Changing a nanobody at its interface with an NTF2 fold immunity protein

The starting design was a nanobody of 115 residues, directed against an NTF2 fold immunity protein from Pseudomonas. All structures and effects described here were predicted, and none was measured.

Target sequence: MKTETSKQVLIDFLTRMHHWEDAFYHKQEELDENGEDDSETVKEYKKQLEAIFEEFTINDSKNSERIIDMGCTFPTTYNPNDKIIPVEINDNEAVYLVEQSTGFKSTFRFTLTKSKETWFILKKERLTHNTTWARSTI

Starting nanobody sequence: EVQLVESGGGLVQAGESLRLSCAASGSVSSFAEIGWYRQPPGKQREGVAAILDDDYIIYAESVKGRFAISKANAKNTVYLQMNSLRPEDTAVYYCKVQLKHKNYWGQGTQVTVSS

The predicted pose of the binder on its target:
Amino acid sequence: MKTETSKQVLIDFLTRMHHWEDAFYHKQEELDENGEDDSETVKEYKKQLEAIFEEFTINDSKNSERIIDMGCTFPTTYNPNDKIIPVEINDNEAVYLVEQSTGFKSTFRFTLTKSKETWFILKKERLTHNTTWARSTI
Amino acid sequence: EVQLVESGGGLVQAGESLRLSCAASGSVSSFAEIGWYRQPPGKQREGVAAILDDDYIIYAESVKGRFAISKANAKNTVYLQMNSLRPEDTAVYYCKVQLKHKNYWGQGTQVTVSS
């Protein structure tokens, strides 16, 4: 059994989501340009997103919003160049800031929890303009 | 399908203000995001300010304290008040609406800030 650090789990999640976001956004753009229906593409990409969330996130109704809405924008929400800053890491919980490299250049706060040697994303928050943290769709 | 009608761009001097408007029309039940992006000359499009669902507001750090986003009730209209403008704010400004997985962009309006 291979044990990954909480940071590596977060990096892997951000990388997988970046590629999913980029591919889905541009596929939709292509379909729109060609006047084509997107229902089969949405179905395909939803299965991919579900697999990512099952691998990396805690199964919680609060974490399913992205799967329901299939939200995807450009520039992508997550990027390989996002800066990851540890805040607190202990045996059961790890907290990181992720500084978005594009888009709004927001600061996210990811909380990960450990279950049986495996780290999962518990929640994501966004730093608001009032310098408070608000829950954010993963 | 959403149509976006933008207005308010122009040429101003540094330190002055502009107000951008964007009215969203069409069949819309809720927005995941409504707001503004900009594309400076020769650079990638970047976020400026947005209102998310549940009325969360986000700002890019570069405009925080100078720009204010607001929404008019019942008209699906978003405004961007741009104060203390700087030459680096020069860009094409785009209104954007996100409904679930669909993204709708306006045609863009030029804002030019001279020194």

Residues are numbered sequentially along each chain, without an antibody numbering scheme. The binder's CDR3 lay against the target's helices and an adjacent loop. Its H101 packed against target F24, Q28, V42 and M70, its K102 formed salt bridges with target D32 and D38, and its N103 hydrogen bonded to the backbone of target C72. A second patch formed around F104, a target loop residue touched by binder Y37, A50 and I58. Each new design was made from the best one so far, called the reference, and compared with it.

With I58->L in CDR2, the modelled complex seemed about as tightly bound as before. The isoleucine had packed against target F104 and R126, whereas leucine reached only F104. The two side chains are equal in size and similarly hydrophobic, which may have made the exchange tolerable. The starting design remained the reference.

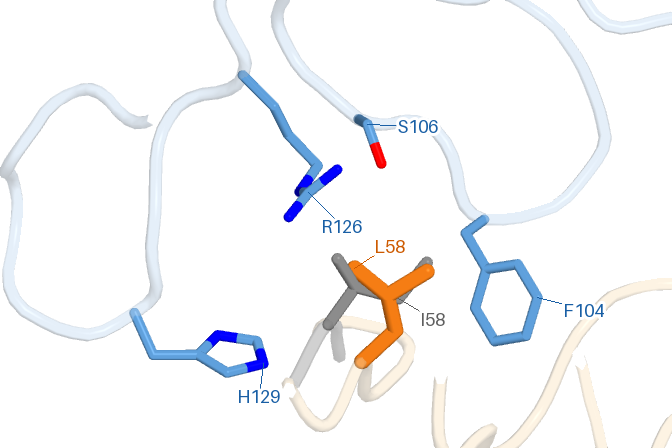
I58->L beside target F104, S106, R126 and H129, with the old side chain in gray, the new one in orange and the target's residues in blue. Each close-up shows one of several predicted models, with close polar atoms joined by dashes; some don't hold up in repeat predictions, and the text doesn't count them.

Carrying Y56->W, also in CDR2, the binder was expected to hold the target about equally well. Tyrosine had rested on target A134, and the larger tryptophan covered T128 as well. The extra aromatic surface apparently added little, and the change was not kept.

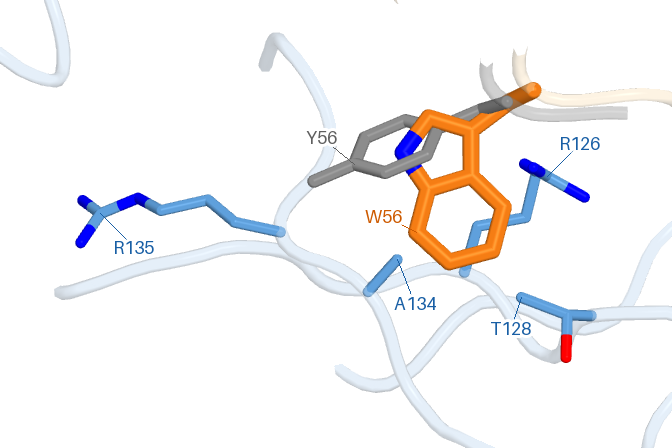
Y56->W with target R126, T128, A134 and R135.

With E33->R in CDR1, the binder was predicted to bind far less avidly. The glutamate had only grazed target F104, and arginine found no lasting partner, so direct contacts did not explain the loss. One possibility is that reversing the charge was unfavorable in the neighborhood of the target's positive R126. E33 was retained.

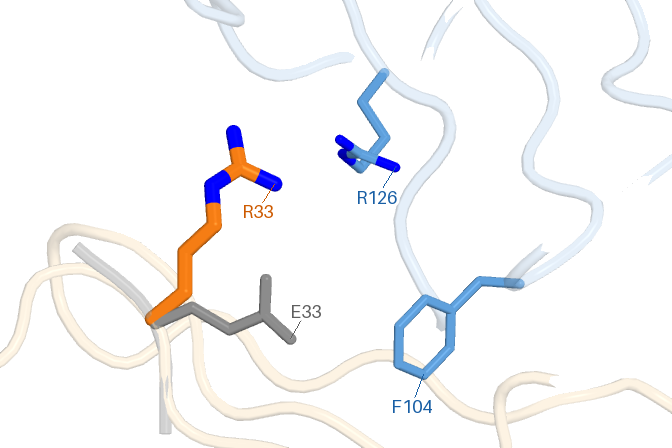
E33->R with target F104 and R126.

The change Y59->Q in CDR2 was predicted to strengthen binding. Tyrosine had made only glancing contact with H129, in a target loop, while glutamine packed against it. The slimmer, more flexible side chain may have settled more easily beside the histidine. This design became the reference.

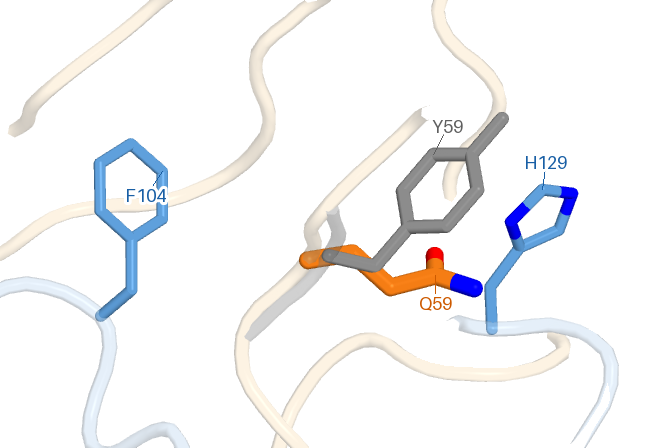
Y59->Q with target F104 and H129.

Set against the new reference, the I58->S design was computed to bind far more weakly. Serine still touched target F104 but lost R126, and binder Q59 no longer packed on target H129. Gains in CDR3, including a hydrogen bond from Q98 to the backbone of target C72, did not compensate. A small polar side chain probably left too much of the space beside F104 unfilled, and I58 stayed.

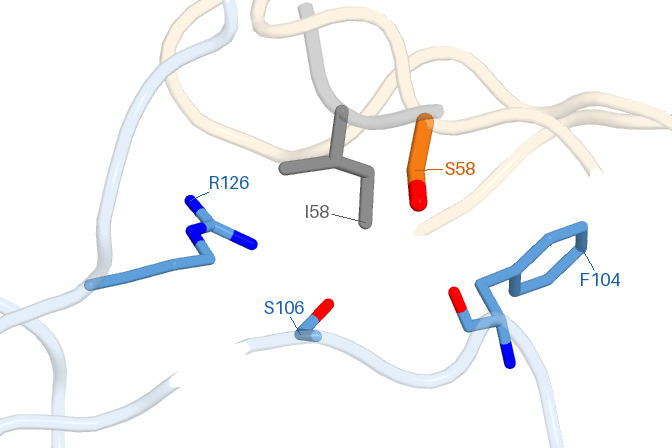
I58->S with target F104, S106 and R126.

With Y56->D, the modelled complex seemed more tightly bound. In the reference, the tyrosine lay against target T128 and A134. Aspartate gave up that packing and formed a salt bridge with R126, on a target strand. Since tryptophan had brought no gain here, charge pairing appeared to be worth more than aromatic surface. The design carrying both Q59 and D56 became the reference.

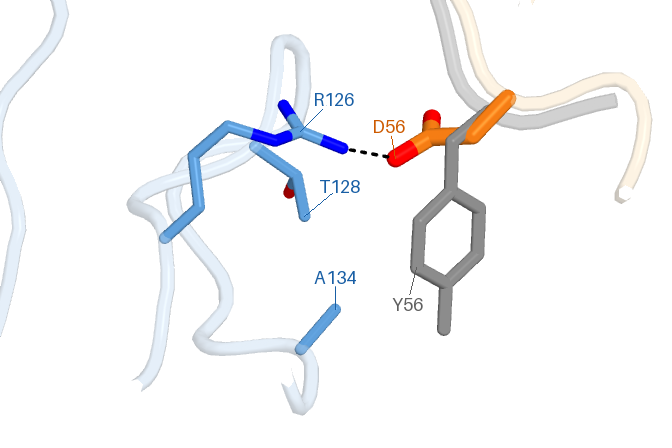
Y56->D with target R126, T128 and A134.

With A50->D in CDR2, the binder was expected to hold the target less well. Aspartate touched target F104, as alanine had, but it placed a larger, charged group against a nonpolar ring and gained no salt bridge. Either crowding or the cost of removing water from the carboxylate could have been responsible. The change was dropped.

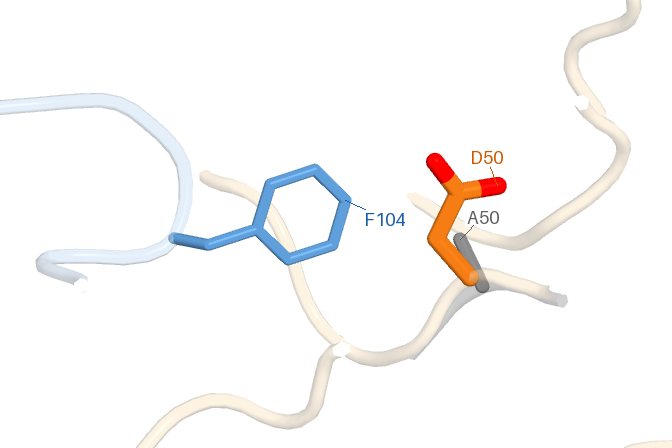
A50->D with target F104.

With A50->T, the binder was predicted to bind less avidly. Threonine also kept the contact with target F104. Because it is uncharged, charge alone could not account for the losses at this position, and its added, branched bulk was a likelier cause. The reference was unchanged.

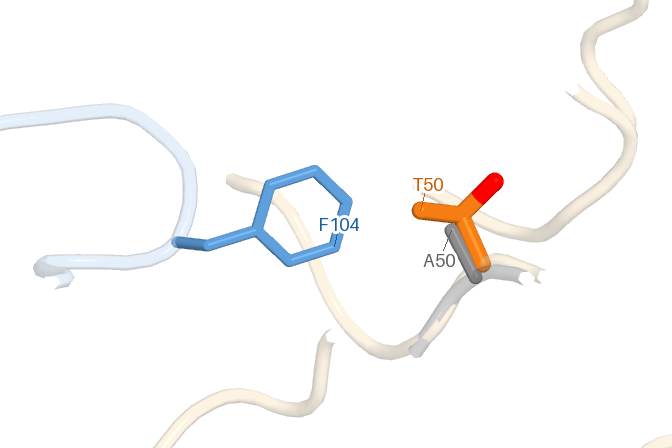
A50->T with target F104.

The change A50->F was predicted to weaken binding. Phenylalanine packed on target F104, and binder Y37 gained a hydrogen bond to target T73. Thus an acidic, a polar and an aromatic replacement had all kept the F104 contact and all fared worse. Each was larger than alanine, which suggested that there was room for little more than a methyl group. A50 was retained.

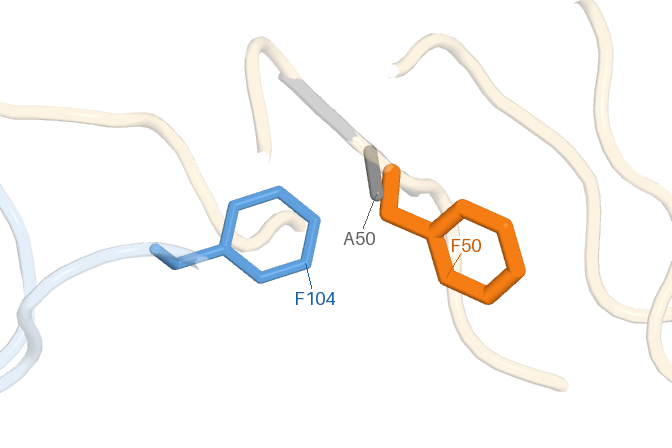
A50->F with target F104.

Compared with the reference, the Q59->L design was computed to bind about the same. In this reference, which carried D56, Q59 no longer had a persistent contact with the target. Leucine brushed target H129, and binder K64 gained a hydrogen bond to that residue's backbone. The earlier gain may therefore have owed more to removing tyrosine than to any particular contact of glutamine. Q59 stayed.

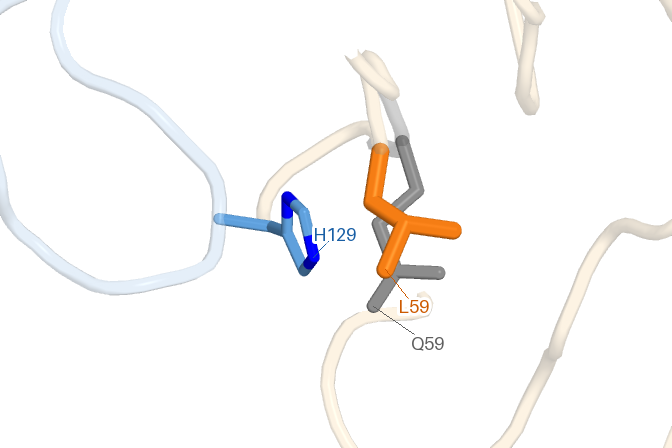
Q59->L with target H129.

With I58->Y, the modelled complex seemed far more loosely bound. Tyrosine touched both target F104 and R126, just as isoleucine had. Binder D54 even gained a salt bridge with R126, and binder D56 gained contacts with target T128 and H129. These additions did not explain the outcome, although they hinted that CDR2 had shifted to accommodate the ring. The change was not carried forward.

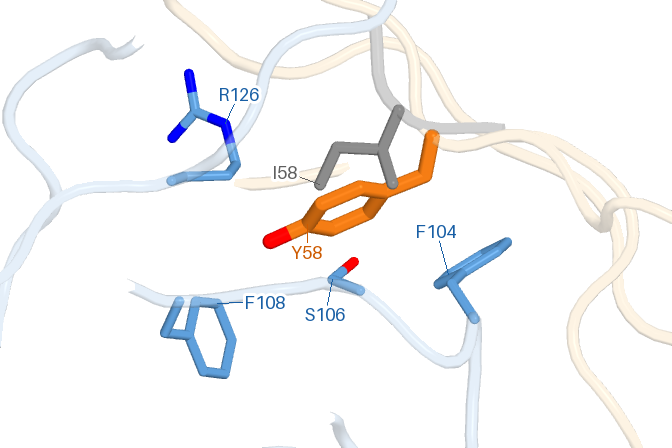
I58->Y with target F104, S106, F108 and R126.

Carrying Q98->L in CDR3, the binder was expected to hold the target about as well as the reference did. Glutamine had skimmed the target loop at G71, C72 and T73. Leucine packed on G71 alone, and binder Y37 gained a hydrogen bond to T73. The position appeared to tolerate either a polar or a nonpolar side chain of this size, and Q98 was left in place.

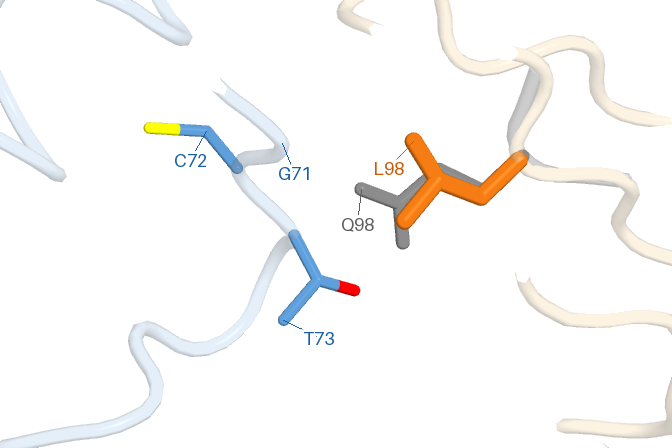
Q98->L with target G71, C72 and T73.

With N103->E in CDR3, the binder was predicted to bind less avidly. Asparagine had packed on Y25, in a target helix, and hydrogen bonded to the backbone of target C72. The longer glutamate bonded instead to Y25 and T73 and packed on T73, while binder W105 lost its own hydrogen bond to Y25. The new bonds seemed a poor substitute for the original arrangement, and N103 was retained.

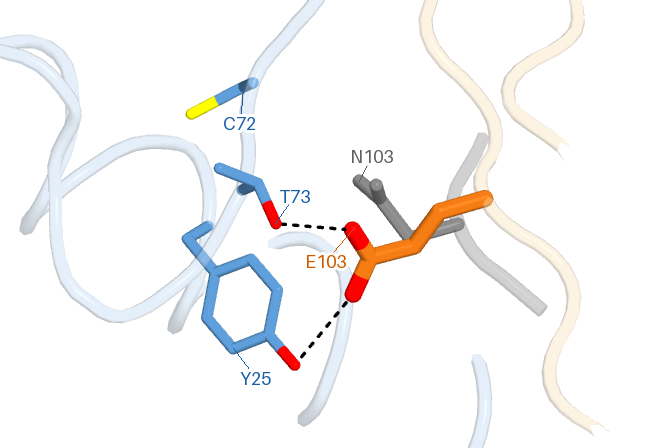
N103->E with target Y25, C72 and T73.

The change I58->L, now made in the reference carrying D56 and Q59, was predicted to weaken binding. Leucine again kept target F104 and lost R126. Binder L52, D54 and D56 made new contacts with R126, but the backbone hydrogen bond between binder G47 and target G103 disappeared. A change that had been neutral in the starting design was thus costly here, perhaps because the altered CDR2 depended more on the shape of isoleucine. It was not kept.

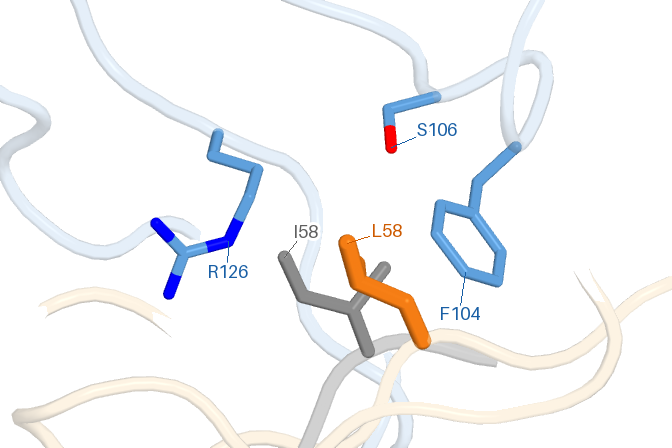
I58->L with target F104, S106 and R126.

Set against the reference, the N103->D design was computed to bind more weakly. Aspartate, almost identical to asparagine in shape, still packed on target Y25, but it turned to T73 for packing and a hydrogen bond. Binder Q98 took up a bond to the C72 backbone without making good the loss. Both acidic replacements lacked the amide that lets asparagine donate a hydrogen bond, and both added a negative charge, so either feature could have mattered. N103 stayed.

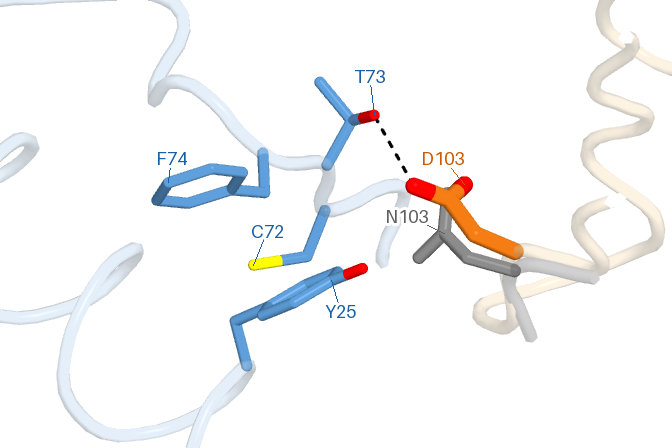
N103->D with target Y25, C72, T73 and F74.

With I58->F, the modelled complex seemed far more loosely bound. Phenylalanine preserved the contacts with target F104 and R126, while binder L52 and D54 engaged R126 and binder D56 packed on target T128. The resemblance to the tyrosine design pointed to the bulky ring, more than the hydroxyl, as the likely problem. Touching the same residues was evidently no guarantee of fitting among them, and the reference was unchanged.

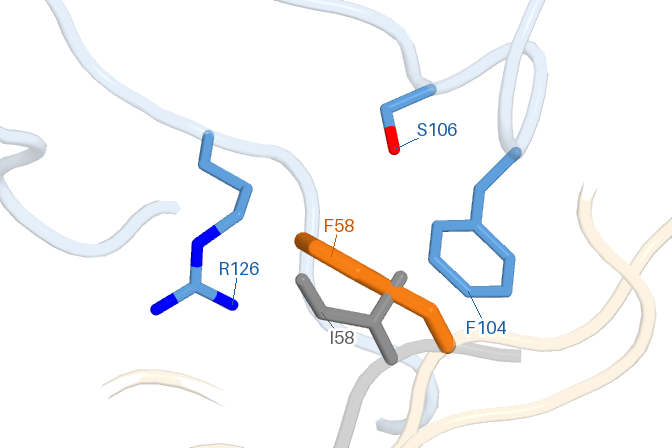
I58->F with target F104, S106 and R126.

The best design overall carried Y59->Q and Y56->D. It was predicted to bind better than the starting design, and its interface was modelled with confidence.

Final nanobody sequence: EVQLVESGGGLVQAGESLRLSCAASGSVSSFAEIGWYRQPPGKQREGVAAILDDDDIIQAESVKGRFAISKANAKNTVYLQMNSLRPEDTAVYYCKVQLKHKNYWGQGTQVTVSS

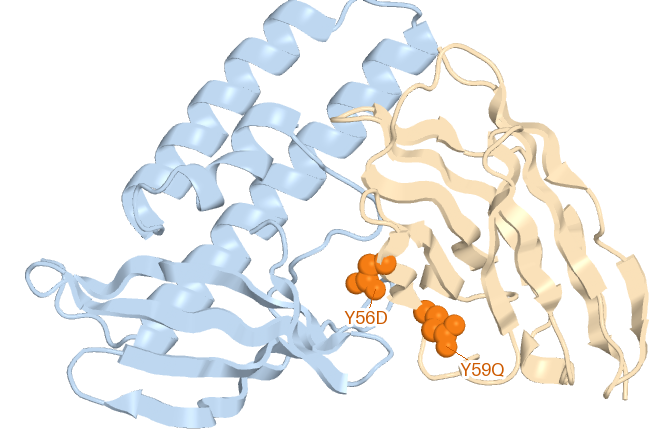
The whole final complex, with the target in pale blue, the binder in pale orange and the side chains that differ from the start as orange spheres.

Against this target, the predictions favored a close nonpolar fit around F104, with a very small side chain at binder position 50 and isoleucine at 58. They favored aspartate at 56 to pair with target R126, glutamine or leucine over tyrosine at 59, and asparagine at 103 to bond with the target's C72 backbone. Position 98 accepted glutamine or leucine. The final interface also rested on binder Y37, G47, K96 and W105, on H101 against the target's helices, and on the positive K102 beside target D32 and D38, although none of these was varied. The choices to avoid, according to the predictions, were extra bulk at 50, serine or an aromatic ring at 58 (and even leucine once D56 and Q59 were present), an acidic side chain at 103, and arginine in place of E33.